The surface that the binder covers on this target, a DUF1841 family protein from Pelagicoccus enzymogenes, is mostly helical. It takes in a helix near the N-terminus, a second helix further along the chain, and the loops beside them. The binder is a nanobody of 120 residues, numbered sequentially rather than by an antibody scheme.

Target sequence: MEENPRAKAAILEAVREQISSPESPYVGEHYKRLLDSGHDEQEVLELLGSVLAAEMWEISVQGRAFNEAQYIDRLAQLPDTSWMDEA

Starting nanobody: QVQLQESGGGLVQAGGSLRLSCAASGSISSIFPMGWYRQAPGKQRELVAHSDIYGNTNYADSVKGRFTISRDNAKNTVYLQMNSLKPEDTAVYYCNAVILLLGGKFENYWGQGTQVTVSS

In silico complex, binder last:
Amino acid sequence: MEENPRAKAAILEAVREQISSPESPYVGEHYKRLLDSGHDEQEVLELLGSVLAAEMWEISVQGRAFNEAQYIDRLAQLPDTSWMDEA
Amino acid sequence: QVQLQESGGGLVQAGGSLRLSCAASGSISSIFPMGWYRQAPGKQRELVAHSDIYGNTNYADSVKGRFTISRDNAKNTVYLQMNSLKPEDTAVYYCNAVILLLGGKFENYWGQGTQVTVSS
Repeated sequence: MEENPRAKAAILEAVREQISSPESPYVGEHYKRLLDSGHDEQEVLELLGSVLAAEMWEISVQGRAFNEAQYIDRLAQLPDTSWMDEA
Repeated sequence: QVQLQESGGGLVQAGGSLRLSCAASGSISSIFPMGWYRQAPGKQRELVAHSDIYGNTNYADSVKGRFTISRDNAKNTVYLQMNSLKPEDTAVYYCNAVILLLGGKFENYWGQGTQVTVSS
């Protein structure tokens, strides 16, 4: 993931919106799970942000709709991000 | 609500240049992916160029080296500089943006399209 402070801040803000939204309760659930397993909050937000960023990239590049099932599956795999290497 | 407005299309001679603009308005982050697709008659819509929220760019092989995507975050506007135009670049060019809605869902937005015609 490229180090762009403005883009990173925007991704983290979007993650916080998902954590608090009743439309994406699974994000908040994995946020709590990762904190409870011993990751600090910054690590957790960055892990969640990587899944969010990947989905946005794929939607834009492929012109596809949001794939909620895949998004949930990728979140459930965290902190494992090996699925990113499949591109 | 997000709205996308394209401009800059037209008729140009082969070898010429055009610059397309797409301005996004509404309640949007200044950092969200935007790009250009095109569709020629009888063909499928194809990705031309894309700029993601990290500033990375991606181009179709057929336009690499000739087209340049750029972005003005202060105006929420993306540009497509098209140089060395060829008749096969003739198409309707569509602006696209991907947005995270307040409900936590992602959505594509599309402009109405702008015609580019390259005459030989």

All structures and effects here come from computation, not from experiment. Each design adds mutations to the template, meaning the best nanobody so far, and is compared with it. Mutated positions always belong to the nanobody.

## Design 1: F106Y

F106, in CDR3, lies against target residues L52, E55, M56, I59, F66 and Y71. The F106Y variant is predicted to bind much less strongly, and the template stays. No reliable complex emerges. Tyrosine adds only a hydroxyl, so this largely hydrophobic site may lack room for it or a partner to hydrogen-bond with.

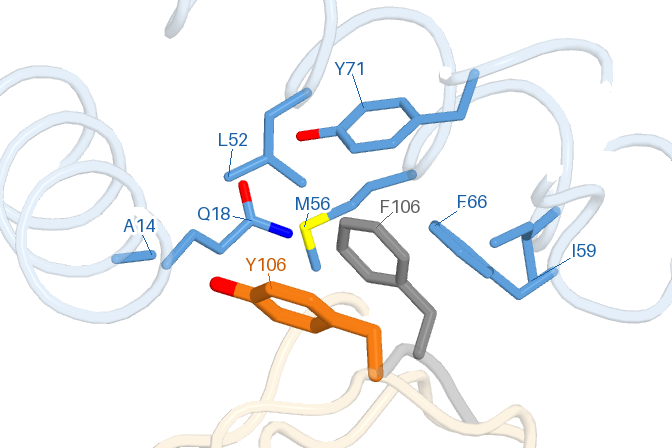
F106Y near target L52, M56, I59 and F66, with the old side chain gray, the new one orange and target residues blue. Here and below, any dashes link polar atoms that lie close in one sampled model; the description keeps to bonds found in a majority of the models.

## Design 2: F32M, G103L, K105R

F32 in CDR1 has no steady contact. In CDR3, the G103 backbone hydrogen-bonds to target S21, and K105 forms a salt bridge with target E68. Once these mutations are adopted, the binder is predicted to bind more tightly, and this becomes the template.

M32 reaches target M56, the L103 backbone bonds to target E17, and R105 grazes target E23. Nanobody I53 gains a backbone bond to target N4, and nanobody L100 meets target A10 and M56. Added hydrophobic contact may help, but no single mutation can be credited.

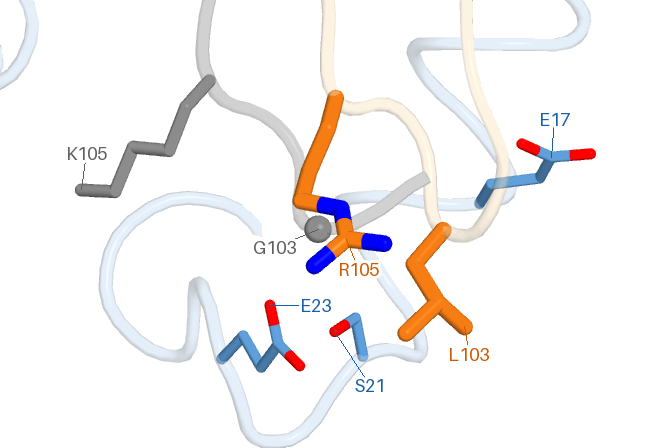
G103L and K105R near target E17, S21 and E23, with the old binder laid onto the new pose.

## Design 3: L102R

L102 in CDR3 only brushes target E17. Given L102R, the model expects improved binding, and the mutation is kept. R102 also just brushes E17, so contacts do not explain the gain. A positive charge may simply suit this acidic neighborhood.

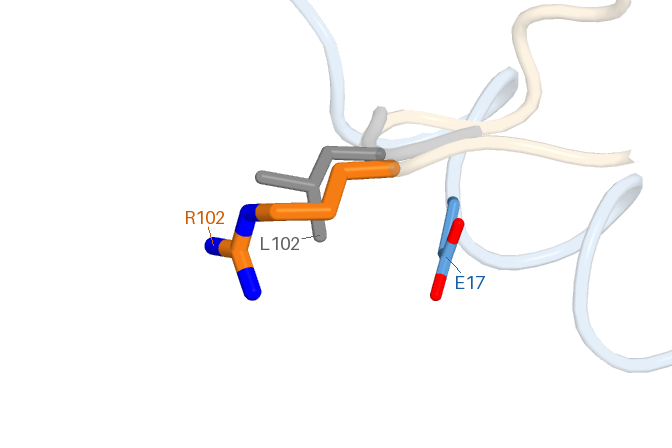
L102R beside target E17.

## Design 4: M34A, H50N, E107T

M34 grazes target S60. H50, in CDR2, hydrogen-bonds to S60 and rests against it and target V61, while E107 has no steady contact. What these mutations do to predicted binding is improve it, and all three join the template.

N50 keeps the S60 bond and lies against target W57. A34 still grazes S60, T107 makes no steady contact, and nanobody I53 loses its bond to target N4. A better fit at position 50 or one less negative charge could be responsible.

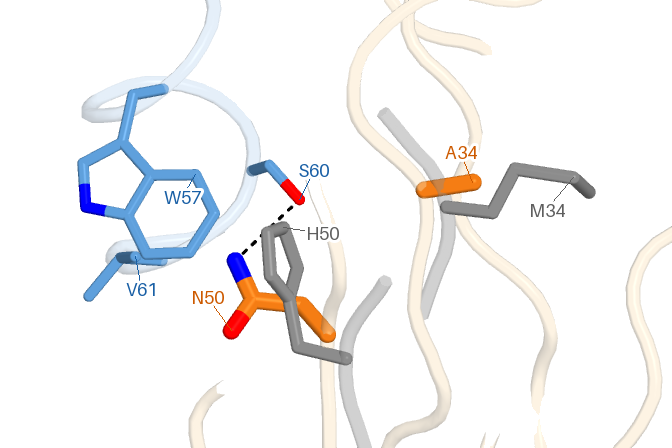
H50N and M34A near target W57, S60 and V61.

## Design 5: N50H, D52F, F106W

N50 and D52 both touch target W57, N50 bonds to target S60, and F106 occupies the site around target L52 and F66. This variant is expected to bind far less strongly and is dropped. It has no dependable pose. Histidine 50 was tolerated in the starting nanobody, so suspicion falls more on the bulky replacements at 52 and 106.

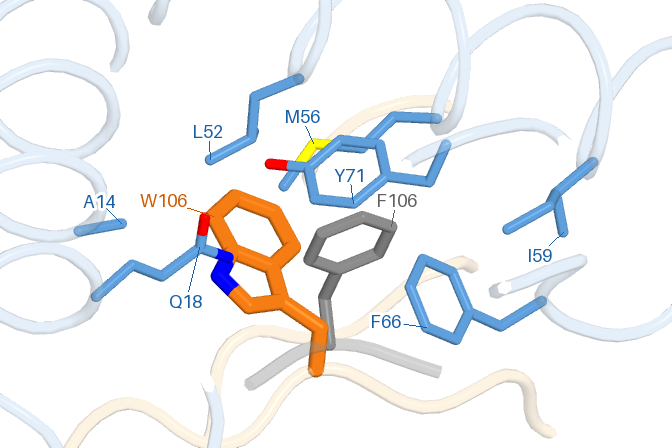
F106W near target L52, M56, I59 and F66, with the variant laid onto the earlier design's pose.

## Design 6: A34I

A34, in CDR1, makes only glancing contact with target S60. With A34I adopted, the binder is predicted to hold the target much more loosely, so alanine stays.

I34 has no steady contact. Nanobody M32 leaves target M56, G104 loses its bond to target E17, and R105 trades target E23 for E68. New contacts from nanobody I31 and L103 apparently fail to compensate. Since the longer methionine was tolerated here, isoleucine's branching near the backbone may be what disturbs the loops.

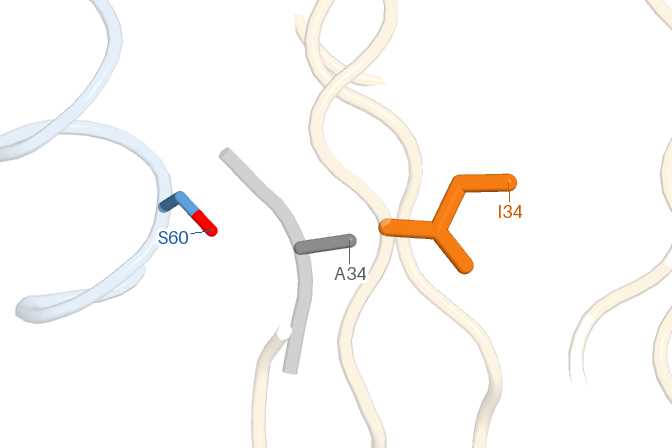
A34I beside target S60.

## Design 7: N50D

N50 lies against target W57 and hydrogen-bonds to target S60. Given N50D, the model expects greatly diminished binding, and the template is unchanged. No credible complex forms. Aspartate has nearly the same shape as asparagine, so the likely cost is burying a charge, along with losing a hydrogen-bond donor that histidine also offers.

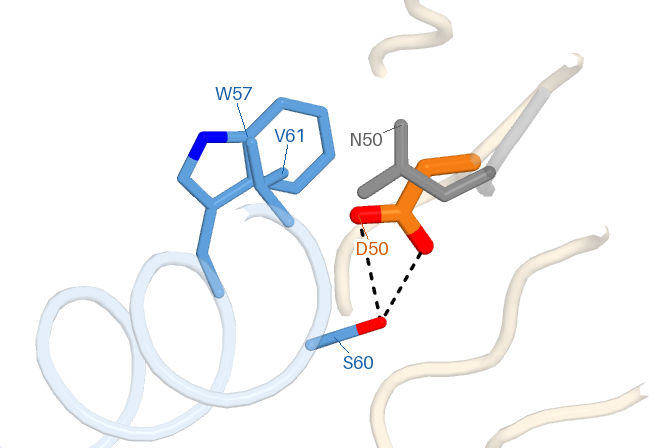
N50D near target W57, S60 and V61.

## Design 8: S30D

S30, in CDR1, lightly touches target A10. The predicted effect of S30D is to improve binding, and it enters the template. D30 forms a salt bridge with target R6, the probable source of the gain. Even on an acidic target, a negative charge can help when it has a positive partner.

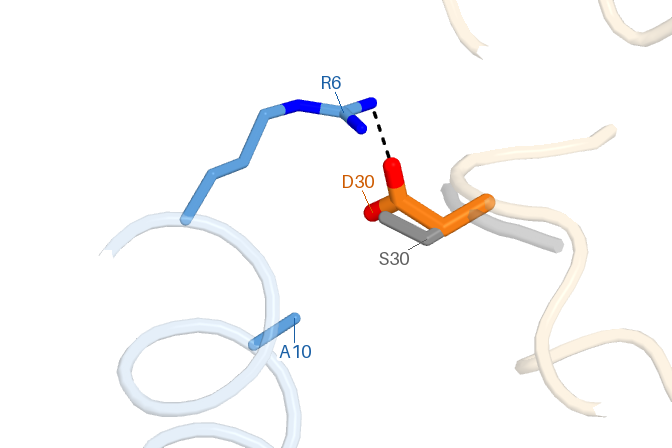
S30D near target R6 and A10.

## Design 9: F106I

F106 contacts target L52, E55, M56, I59 and F66. The F106I variant is predicted to bind about as strongly, and phenylalanine is retained. I106 reaches only L52 and F66, while nanobody L100 now also touches L52. The site seems to accept a smaller hydrophobic side chain, perhaps because a neighbor helps cover it.

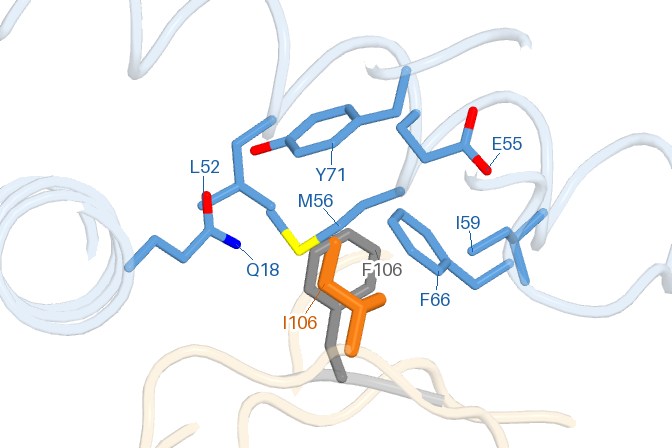
F106I among target L52, M56, I59 and F66.

## Design 10: F106D

The ring of F106 again starts against target L52, M56, I59 and their neighbors. Once F106D is adopted, the binder is expected to bind far more loosely, and the mutation is discarded.

D106 makes no steady contact, and the pose shifts. Nanobody I31 meets target A10, but M32 leaves target M56 and G104 loses its bonds to target E17 and Q18. A carboxylate is probably unwelcome on a hydrophobic patch bordered by target E55.

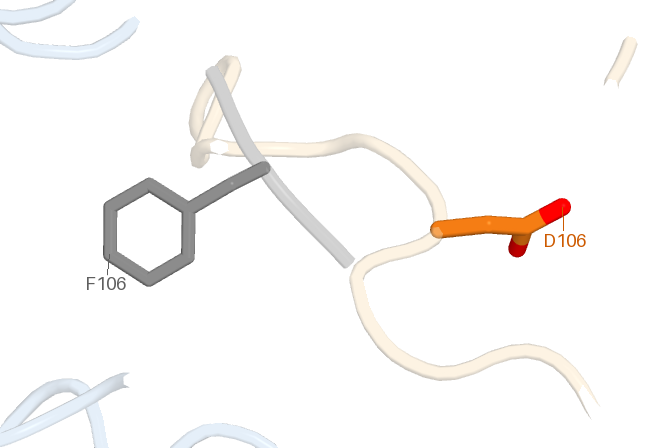
F106D, with the old binder laid onto the new pose.

## Design 11: L100V

L100, in CDR3, rests on target A10, A14 and M56. Given L100V, the model expects essentially unaltered binding, and leucine stays. The shorter valine only skims A14 and M56, which suggests that close packing here contributes little.

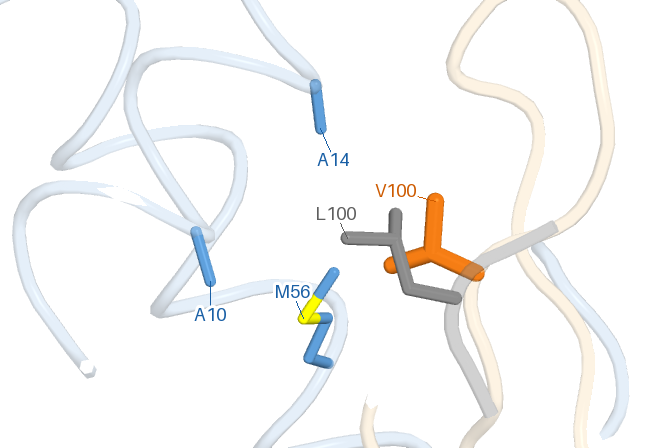
L100V near target A10, A14 and M56.

## Design 12: G104P

The G104 backbone hydrogen-bonds to target E17 and Q18. What G104P does to predicted binding is reduce it sharply, so glycine remains. P104 lies against target E23 and S24 instead, without either bond. Proline has no backbone NH and cannot adopt many glycine conformations, and either limitation could pull the loop out of register.

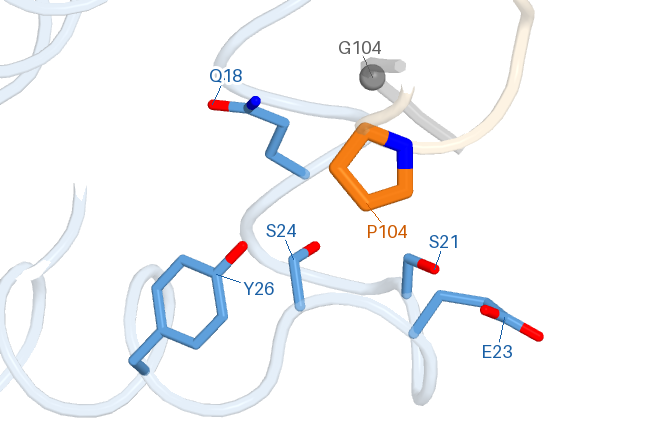
G104P near target Q18, S21, E23 and S24, with the old binder laid onto the new pose.

## Design 13: I53P

In the current template, I53 in CDR2 touches target A7 and again has a backbone bond to target N4. The I53P variant is predicted to bind more strongly and becomes the template.

P53 keeps both contacts. Its nanobody neighbor Y54 now lies against N4 and hydrogen-bonds to the backbone of target K8. Here proline may stiffen the loop in a shape that presents Y54 well.

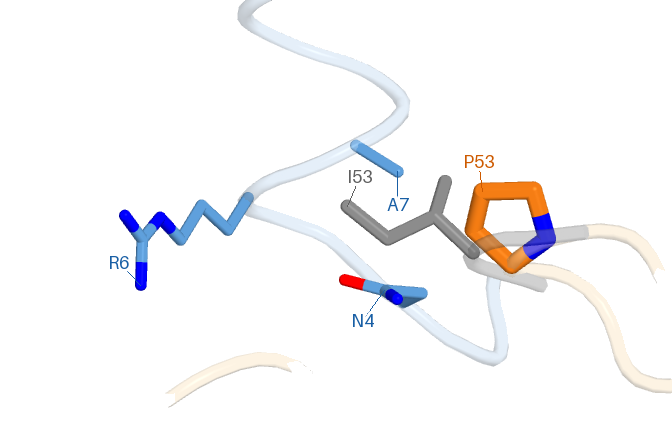
I53P near target N4, R6 and A7.

## Design 14: D30S, L103S, F106W

D30 pairs with target R6, the L103 backbone bonds to target E17, and F106 sits against target L52, M56 and F66. With these mutations adopted, the binder is predicted to bind much more loosely, and none is kept.

No trustworthy pose is found. D30S undoes a favorable change, and tryptophan may overfill the site at 106, as suspected in design 5. It has not been tested alone, however.

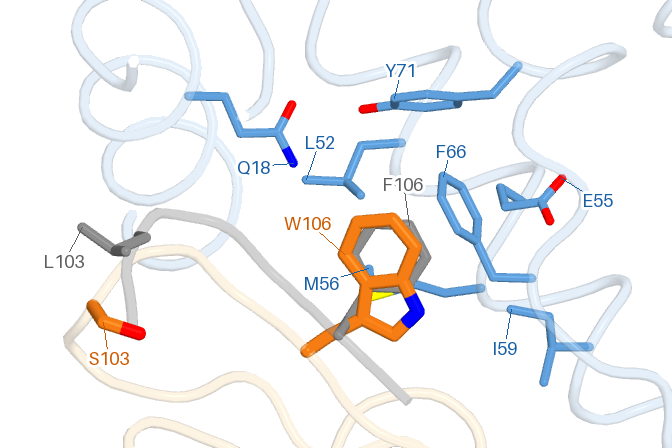
F106W and L103S, with target Q18, L52, M56, I59 and F66.

## Design 15: N50T, D52N, L101H

N50 and D52 lie against target W57, N50 bonds to target S60, and L101 grazes target E17. Given these mutations, the model expects severely diminished binding, and the template stands. The complex cannot be placed with confidence. Disruption around W57 and S60 is plausible, but L101H cannot be cleared.

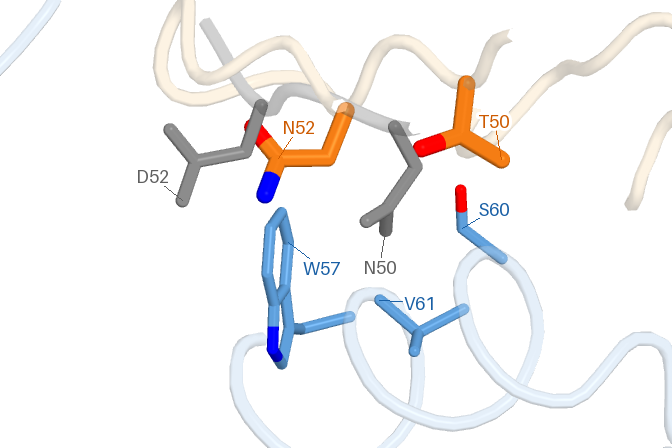
N50T and D52N near target W57, S60 and V61.

## Design 16: A34L, L100I, R102L

A34 grazes target S60, L100 now touches target A10, and R102 brushes target E17. The predicted effect of this combination is to reduce binding, so it is set aside.

L34 and L102 keep the same light contacts. I100 reaches target A10, A14 and M56, and nanobody P33 gains target S60, so contacts do not explain the decline. Reversing the favorable L102R is one likely contributor.

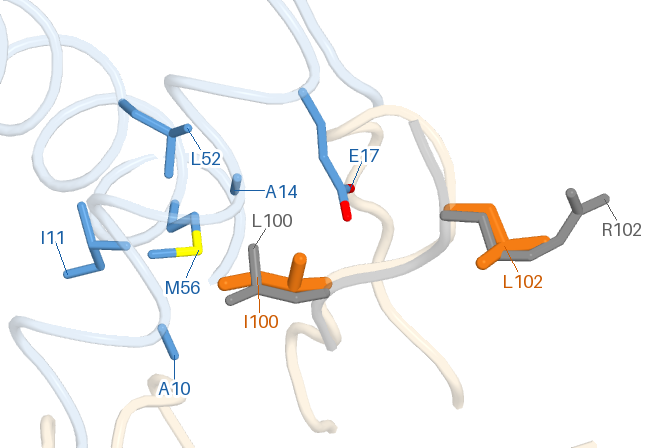
L100I and R102L near target A10, A14, E17 and M56.

## Design 17: F106M

F106 touches target L52, E55, M56, I59 and F66. The F106M variant is expected to bind about as strongly, and the template keeps phenylalanine. M106 covers the same residues plus target Y71, and nanobody L100 gains target I11 and M56. A flexible hydrophobic chain can apparently stand in for the ring, although the added contacts bring no predicted gain.

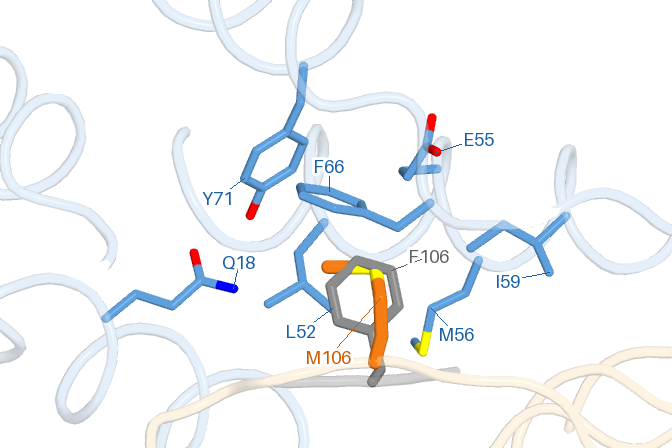
F106M among target L52, M56, I59, F66 and Y71.

## What this target wants

The best nanobody overall is design 13, which is predicted to bind far more strongly than the start, with a confidently modelled interface. It carries S30D, F32M, M34A, H50N, I53P, L102R, G103L, K105R and E107T.

Final nanobody: QVQLQESGGGLVQAGGSLRLSCAASGSISDIMPAGWYRQAPGKQRELVANSDPYGNTNYADSVKGRFTISRDNAKNTVYLQMNSLKPEDTAVYYCNAVILLRLGRFTNYWGQGTQVTVSS

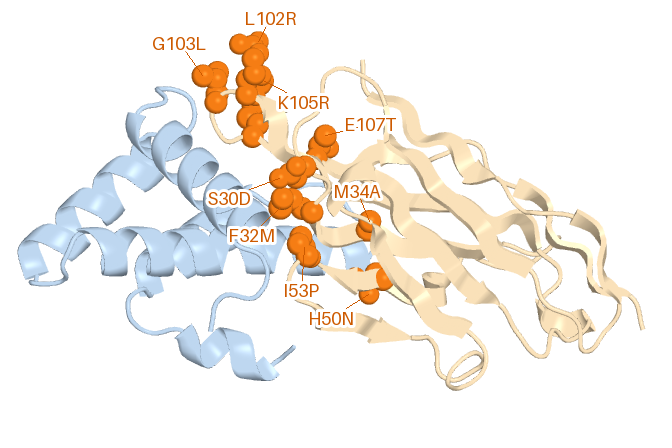
The whole final complex, with the target pale blue, the binder pale orange and side chains that differ from the start as orange spheres.

The predictions favor a medium-sized hydrophobic side chain at nanobody position 106, against target L52, M56, I59 and F66. Phenylalanine, methionine and isoleucine all serve, whereas tyrosine, aspartate and probably tryptophan are best avoided. At position 50, beside target W57 and S60, they favor a neutral hydrogen-bonding residue such as asparagine and strongly disfavor aspartate. Nanobody M32, P33 and V98 add hydrophobic contact around target M56, and framework Y37 bonds to the target backbone, though these contacts were not tested individually.

Along the target's N-terminal helix, the predictions favor D30 opposite target R6, P53 with Y54 near target N4 and K8, and arginine at 102 near target E17. Position 100 accepts leucine or valine. Position 104 is best left as glycine, with its backbone bonding to target E17 and Q18. Proline there and isoleucine at 34 are both predicted to weaken binding greatly.